Side-chain replacements in a nanobody designed against a Gilliamella DUF1364 protein

Target, a DUF1364 domain-containing protein from Gilliamella (possibly a single domain of it): MMIKQVIYRNSKWLDAVKSIEYCVLCGCYCQTQPAHRNEGKGMGMKTDDCACAALCNQCHYQIDNGKELTREERRILLDKAIVLTIIQLARRGKIGVMKA

Starting nanobody: QVQLQESGGGLVQAGGSLRLSCAGSGRLSSIFVIAWFRQAPGKEREFVSSILWLAGFTVYRDSVKGRFTIARDNAANAVYLQMNSLKPEDTAVYYCAASTGAGIWDYWGQGTQVTVSS

A model of the two together, with the target as the first chain:
């Protein structure tokens, strides 16, 4: 039996992430960009839009390509950044739990 | 709660070096990132550099890359900023700040003056 799974795509989610005025890793004030989780991009597919972090260009580059950290360390930091981003979105009223 | 205390500021000639220290006390286990900010008279406070407390990952403002180094001293529960090749433009009050990650910069030190003469 094939399990049907739908990748979450929502441009308004990404717009909300861009509205966060600081990088959730380094804390610099900047125009942030959504940095998608790398672990779900096999077979030419991006991970879900909700699995992204508000990062500055410097941190985004370091997570993707940095030499200072191992691949596993970069993975752990990106996952932390995604959690921190979700917290900010919820606190700003950008996301919430729907009734029924 | 966390208390931060800066030290190491002073007067230095252009081309010289200074080392700032940010000593922390209190519930340091809650700290995610430590940063240095600076503010010159009549200007907005600006980000200089940060270090993720446990991971050691560092970020720098473009204008200080290659001249400033942020590092953690685990034995002293402190972060320092090594400032080399100082320029008059680096003159400012330097502040240490810390974040738990749940919000932005929850804790601030009192600041230390750095003056670079030509």
């Amino acid at each position: 039996m094939m399990i049907k799974q739908v990748i979450y795509r929502n441009s308004k989610w990404l717009d909300a992430v861009k509205s966060i005025e600081y990088c959730v890793l380094c804390g610099c004030y900047c125009q942030t960009q959504p940095a998608h989780r790398n672990e779900g991009k096999g077979m030419g597919m991006k991970t879900d839009d909700c699995a992204c972090a508000a990062l500055c260009n410097q941190c985004h580059y370091q997570i993707d390509n940095g030499k200072e950290l191992t691949r596993e360390e970069r993975r752990i930091l990106l996952d932390k950044a995604i959690v921190l981003t979700i917290i900010q979105l919820a606190r700003r009223g950008k996301i919430g739990v729907m009734k029924a | 709660q966390v208390q931060l205390q800066e030290s190491g500021g002073g007067l230095v000639q252009a081309g010289g070096s200074l080392r700032l220290s940010c000593a922390g006390s209190g519930r340091l286990s809650s700290i995610f990132v430590i940063a240095w900010f600076r503010q010159a008279p009549g200007k907005e406070r600006e980000f200089v550099s940060s270090i993720l407390w446990l991971a050691g990952f560092t970020v720098y403002r473009d204008s200080v890359k290659g001249r400033f180094t942020i590092a953690r001293d685990n034995a002293a529960n402190a972060v320092y900023l090594q400032m080399n090749s100082l320029k008059p433009e680096d003159t400012a009050v330097y502040y240490c700040a810390a974040s738990t990650g749940a919000g932005i910069w929850d804790y601030w030190g009192q600041g230390t003056q750095v003056t670079v003469s030509s």

The site combines a cysteine-rich target loop, running from Tyr22 to Tyr29, with helical surfaces that carry Gln58 to Ile63 and Glu73 to Arg91. In the starting design, the binder's Phe32 in CDR1 rests against target Leu25, Lys80 and Leu84. CDR2 reaches the loop and the region around target Gln62, while CDR3 meets target Gly27, Tyr29, Gln88 and Arg91. Residues belong to the binder unless assigned to the target, and numbering is sequential rather than by an antibody scheme. All structures and changes in binding described here come from calculation, not experiment.

The first step changes Ser50 to Ile in CDR2, and the design is predicted to bind far more weakly. Ser50 forms a hydrogen bond with the backbone of target Cys26, whereas the variant cannot be placed reliably on the target. Isoleucine lacks the hydroxyl and adds branched bulk, so it probably both removes the bond and crowds the loop. Ser50 stays.

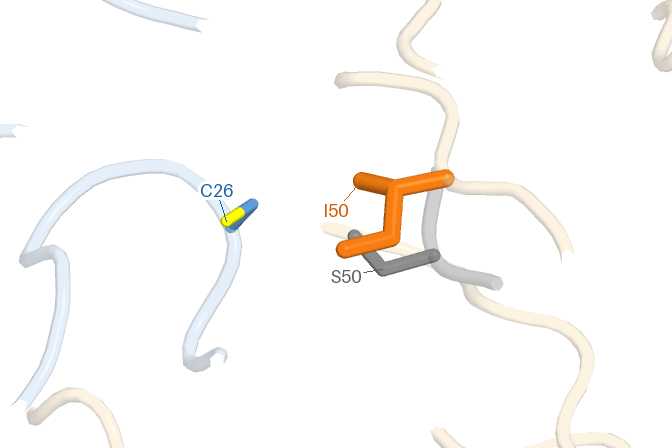
Ser50 to Ile beside target Cys26, with the old side chain gray, the new one orange and target residues blue. Here and below, any dashes link polar atoms that lie close in one sampled model; the text follows the consensus of the predictions, so the two can differ.

Val33 to Ala in CDR1, together with Gly103 to Lys in CDR3, is strongly disfavored by the calculation. Val33 lightly brushes target Leu25 and Cys26, and Gly103 lies near target Tyr22, Gln88 and Arg91. The variant has no dependable bound model and is dropped. Alanine might leave a cavity, and lysine might be repelled by the arginine, but the effects cannot be separated.

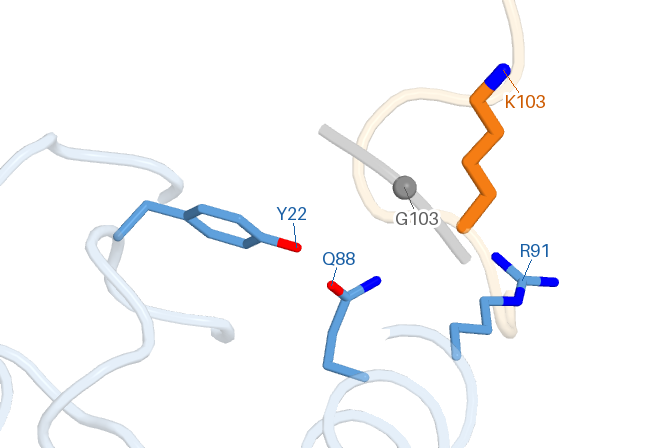
Gly103 to Lys, with target Tyr22, Gln88 and Arg91.

Changing Thr100 to Tyr in CDR3 leaves predicted binding about the same. Neither residue makes a lasting contact with the target, which may be why the large ring is tolerated without benefit. The replacement is not adopted at this step.

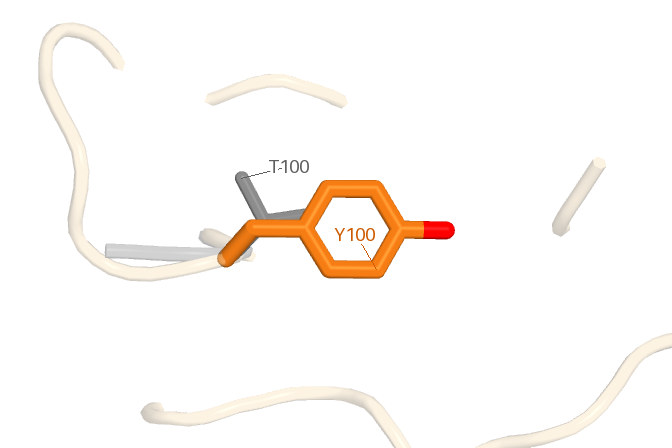
Thr100 to Tyr, with no target residue close enough to be drawn.

With Phe32 to Met, Leu52 to Met and Thr58 to Tyr, the nanobody is predicted to bind more weakly. Met32 keeps the partners of the phenylalanine. In CDR2, Met52 holds target Leu25 but loses target Leu77, which Phe57 picks up. Tyr58 hydrogen-bonds to target Glu68 and, through its backbone, to target Gln62, where threonine made only glancing contacts. The added bonds evidently do not ensure a gain, perhaps because flexible methionines cost more to hold in place. The set is discarded.

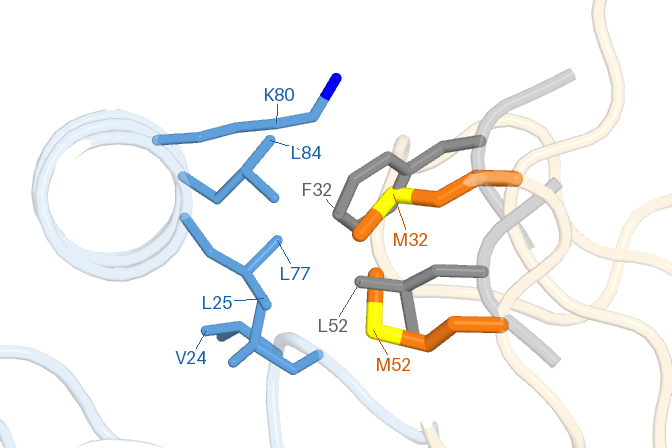
Phe32 to Met and Leu52 to Met, with target Val24, Leu25, Leu77, Lys80 and Leu84.

Ala55 to Gly in CDR2 makes no appreciable difference to the prediction. The alanine only grazes target Leu69 and Leu77, and glycine has no persistent contact, so the methyl group seems to contribute little. The starting sequence remains the best design so far.

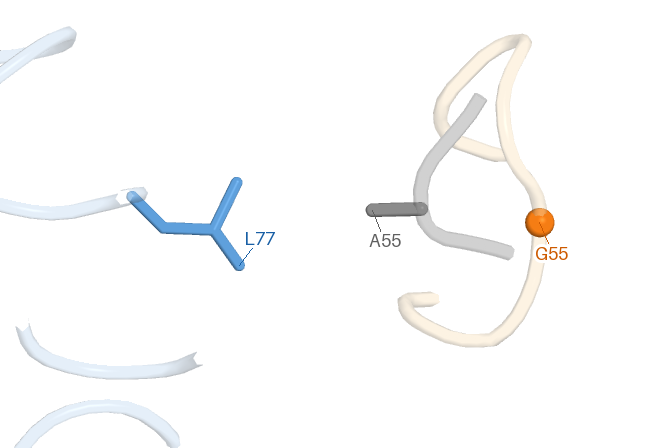
Ala55 to Gly, with target Leu77.

The next step, Val33 to Ile, gives much weaker predicted binding. Although valine has only slight contact with target Leu25 and Cys26, one extra carbon leaves the complex without a reliable arrangement. The position appears to have little spare room, either against the target loop or within the binder. Valine is retained.

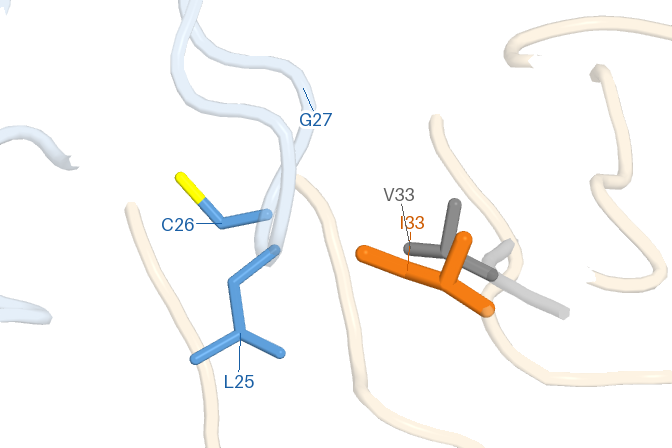
Val33 to Ile, with target Leu25, Cys26 and Gly27.

Pairing Phe32 to Met with Gly103 to Ile has essentially no effect on predicted binding, and the pair is not kept. Met32 again covers target Leu25, Lys80 and Leu84, while Ile103 just reaches target Arg91. Unless the effects cancel, methionine is an adequate substitute for the ring, which suggests that the earlier loss with Met32 owes more to the accompanying CDR2 replacements.

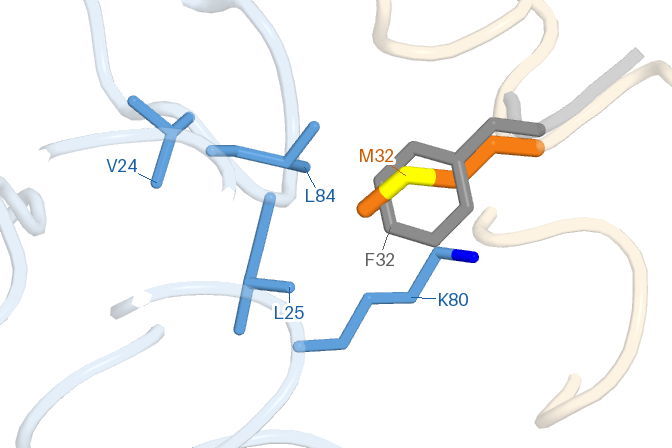
Phe32 to Met, with target Val24, Leu25, Lys80 and Leu84.

Ala102 to Pro with Gly103 to Ala, both in CDR3, is favored by the calculation. Ala102 uses its backbone to hydrogen-bond with target Gln88 and Arg91. Pro102 keeps the bond to the glutamine and lays its ring against target Leu84 and Ile87, while Ala103 has only a faint contact with the arginine. Both replacements restrict backbone motion, so a stiffer loop and added nonpolar contact may each help. This becomes the best design so far.

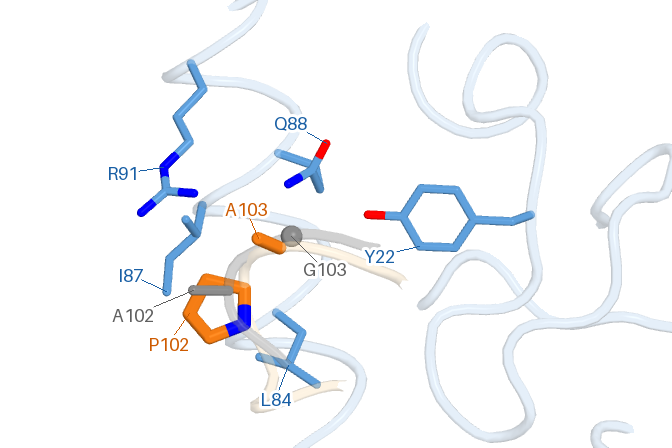
Ala102 to Pro and Gly103 to Ala, with target Tyr22, Leu84, Ile87, Gln88 and Arg91.

A step combining Leu52 to Phe, Phe57 to His and Gly101 to Asp is predicted to bind far more weakly and is set aside. Beforehand, Leu52 lies against target Leu25 and Leu77, Phe57 covers target Cys59, Gln62 and Leu69, and Gly101 skims target Leu84. Afterwards no trustworthy complex emerges. Crowding at 52 or a more polar ring at 57 could be responsible, but no single replacement is isolated.

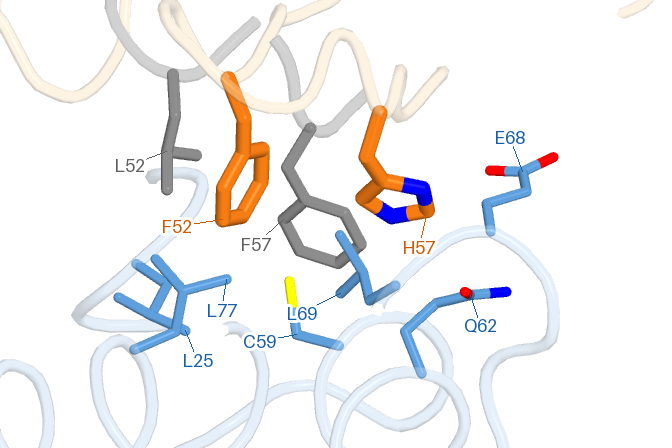
Phe57 to His and Leu52 to Phe, with target Leu25, Cys59, Gln62, Glu68, Leu69 and Leu77.

Ala55 to Gly, now joined by Ala103 to Ser, yields tighter predicted binding. The serine turns a marginal contact with target Arg91 into a hydrogen bond, and Gly55 again stays clear of the target. Phe57 gains target Leu25 and Ile63, the Thr58 backbone bonds to target Gln62, and Pro102 loses target Ile87. Since Gly55 alone was neutral in an earlier background, serine is the likelier contributor, although the glycine may let CDR2 settle differently. Both are carried forward.

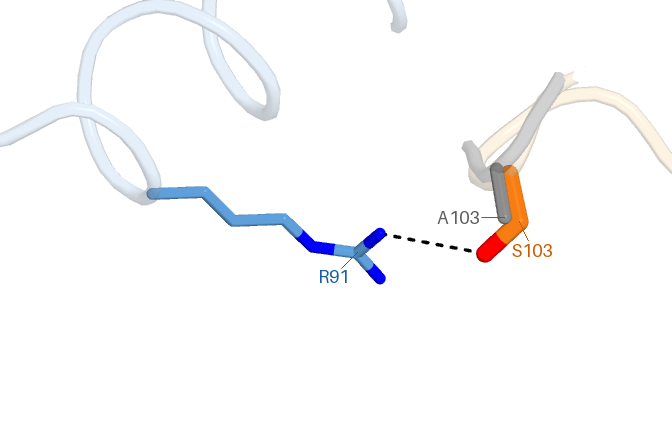
Ala103 to Ser, with target Arg91.

When Gly56 to Asn, Thr100 to Tyr and Gly101 to Asp are made together, the design is predicted to bind more tightly. Asp101 now sits against target Leu84, Asn56 remains on the fringe of target Glu68, and Tyr100 shows no stable contact. Leu52 shifts from target Leu77 toward target Leu25 and Cys26, and Leu54 gains target Glu73. Meanwhile Phe37 loses target Tyr29, and Phe57 loses target Leu25. Replacing the glycines may steady the loops, though the contacts do not single out a cause. All three enter the best design so far.

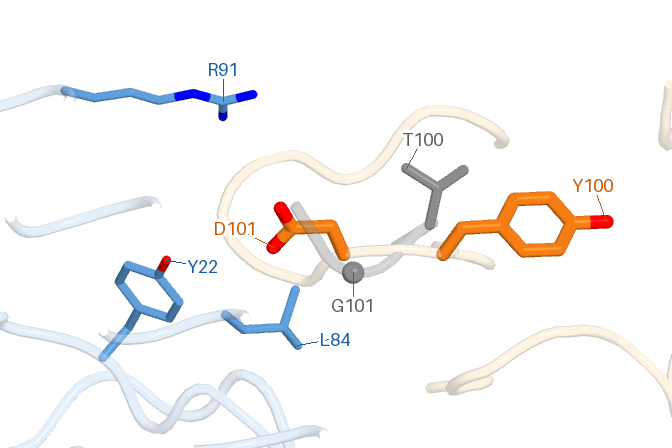
Gly101 to Asp and Thr100 to Tyr, with target Tyr22, Leu84 and Arg91.

The calculation disfavors Phe32 to Thr. Threonine forms a hydrogen bond with target Lys80 but gives up the ring's packing against that residue and target Leu25 and Leu84. Tyr100 also engages the lysine, while Phe57 loses target Ile63 and Leu77. Given that methionine appears tolerated, this patch probably needs a large nonpolar side chain more than a hydrogen bond. Phe32 stays.

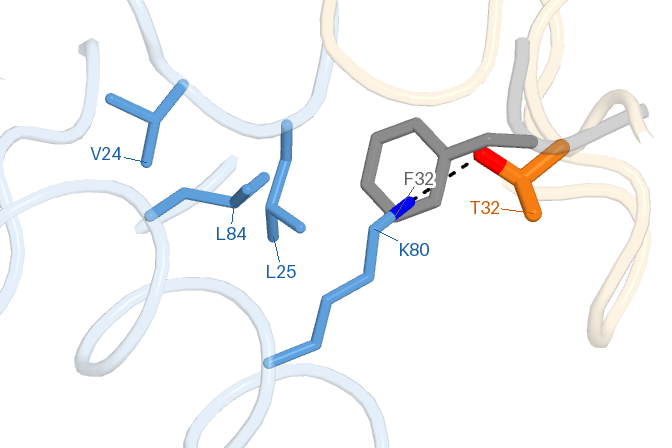
Phe32 to Thr, with target Val24, Leu25, Lys80 and Leu84.

For Phe32 to Val with Phe57 to Glu, predicted binding falls sharply, and the pair is rejected. Phe57 had spanned target Cys59, Gln62, Ile63, Leu69 and Leu77, but the variant has no well-defined position on the target. Glutamate would put a charge on that mostly nonpolar surface, and valine may be too short to cover the Phe32 patch. Either or both could explain the loss.

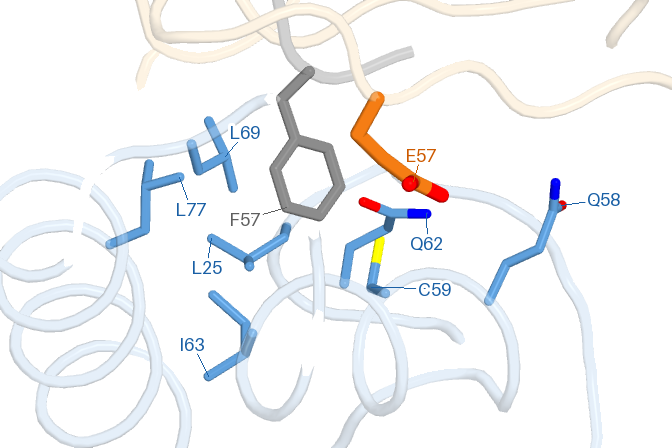
Phe57 to Glu, with target Leu25, Gln58, Cys59, Gln62, Ile63, Leu69 and Leu77.

Pro102 to Leu is predicted to weaken binding greatly. In the best design so far, the modelled CDR3 has shifted, so that Pro102 rests on target Val24 and Gly27. Leucine keeps these partners, adds target Leu25 and makes a backbone hydrogen bond to target Tyr22. However, Val33 loses target Cys26, Asp101 loses target Leu84, and Ser103 trades packing against target Tyr22 for hydrogen bonds. Proline is retained, and its compact, rigid ring plausibly holds the loop in a shape that suits its neighbors.

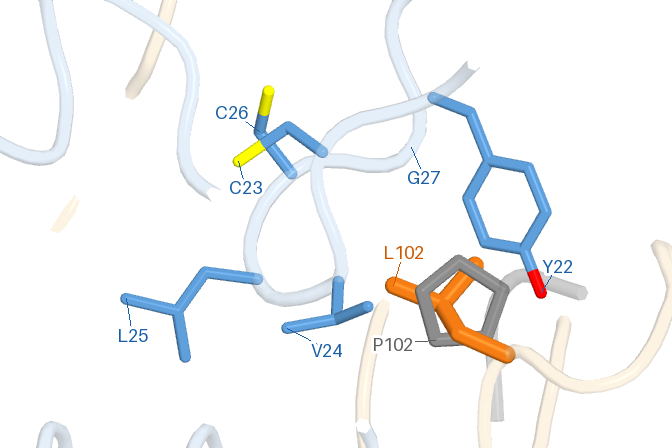
Pro102 to Leu, with the target loop from Tyr22 to Gly27.

Phe57 to Ile produces a design that is predicted to bind more tightly. Isoleucine keeps target Cys59, Gln62 and Ile63 but releases target Leu69 and Leu77. Phe32 moves from target Leu84 to Leu77, and Val59 gains target Cys28 and Cys56. A smaller side chain that is still hydrophobic may let CDR2 seat closer to the target's cysteines. Ile57 is carried forward.

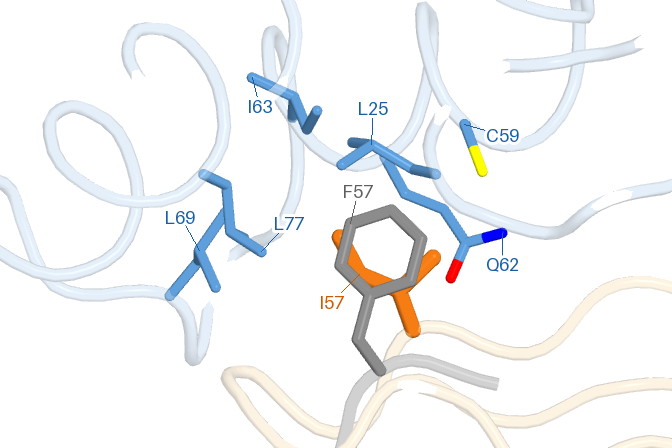
Phe57 to Ile, with target Leu25, Cys59, Gln62, Ile63, Leu69 and Leu77.

Leu52 to Ile, Leu54 to Tyr and Asp101 to Tyr are together disfavored by the calculation. Ile52 still meets target Leu25 and Cys26, Tyr54 inherits target Glu73, Ile76 and Leu77, and Tyr101 spreads over target Val83, Leu84 and Ile87. Yet Ile57 slips from target Cys59 and Gln62 toward Leu69, and Phe32 returns from target Leu77 to Leu84. The added bulk may displace the binder from its closer fit. None of these is kept.

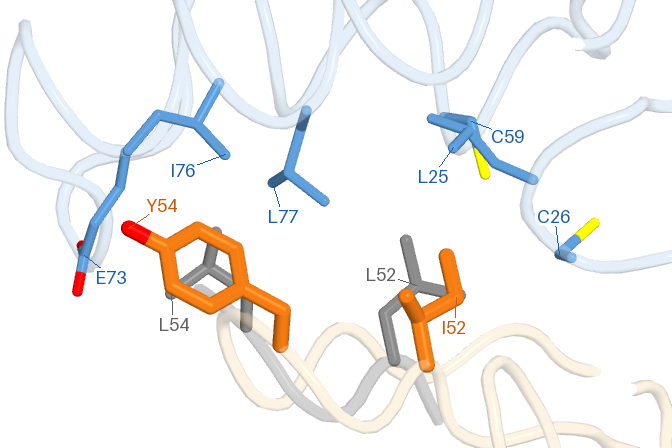
Leu52 to Ile and Leu54 to Tyr, with target Leu25, Cys26, Cys59, Glu73, Ile76 and Leu77.

With Leu52 to Val and Thr58 to Pro, predicted binding is roughly unchanged. Val52 preserves the contacts with target Leu25 and Cys26. Pro58, which has no backbone NH, loses the hydrogen bond to target Gln62 and only brushes target Gln58. Ile57 exchanges target Cys59 and Ile63 for Leu69, and Val59 loses target Cys56. The contacts do not explain why these losses cost so little, and the pair is not adopted.

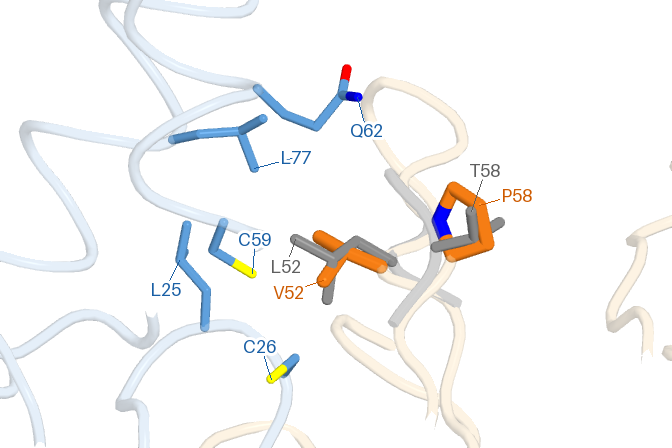
Leu52 to Val and Thr58 to Pro, with target Leu25, Cys26, Cys59, Gln62 and Leu77.

The best design overall is the one obtained with Phe57 to Ile. It differs from the start by Gly55, Asn56, Ile57, Tyr100, Asp101, Pro102 and Ser103, has a confidently modelled interface, and is predicted to bind far more tightly. In its model, Tyr100 hydrogen-bonds to target Lys80, and Ser103 lies against target Tyr22 rather than bonding to target Arg91.

Final nanobody: QVQLQESGGGLVQAGGSLRLSCAGSGRLSSIFVIAWFRQAPGKEREFVSSILWLGNITVYRDSVKGRFTIARDNAANAVYLQMNSLKPEDTAVYYCAASYDPSIWDYWGQGTQVTVSS

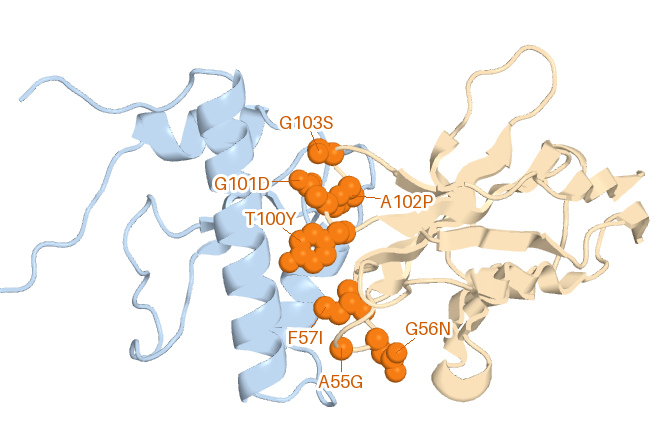
The final complex, with the target pale blue, the binder pale orange and side chains that differ from the start as orange spheres.

Against this target, the predictions favor a close fit around the loop containing its Leu25 and Cys26. That means a small hydrogen-bonding serine at binder position 50, valine at 33, a modest aliphatic residue at 52 and proline at 102. They favor a large nonpolar side chain at 32, beside target Leu25, Leu77 and Lys80, and isoleucine over phenylalanine at 57, beside target Cys59, Gln62 and Ile63. Leu54, Val59, Phe47 and the backbone of Tyr60 complete the modelled interface, while Tyr100, Asp101 and Ser103 are supported only as parts of combinations. The clearest things to avoid are added bulk at 33 or 50, a small polar residue at 32 and leucine at 102. Polar or charged residues at 57 and lysine at 103 are also suspect, though each appears only alongside other replacements. Extra contacts or hydrogen bonds are not enough for a predicted gain, particularly when neighboring residues lose their packing.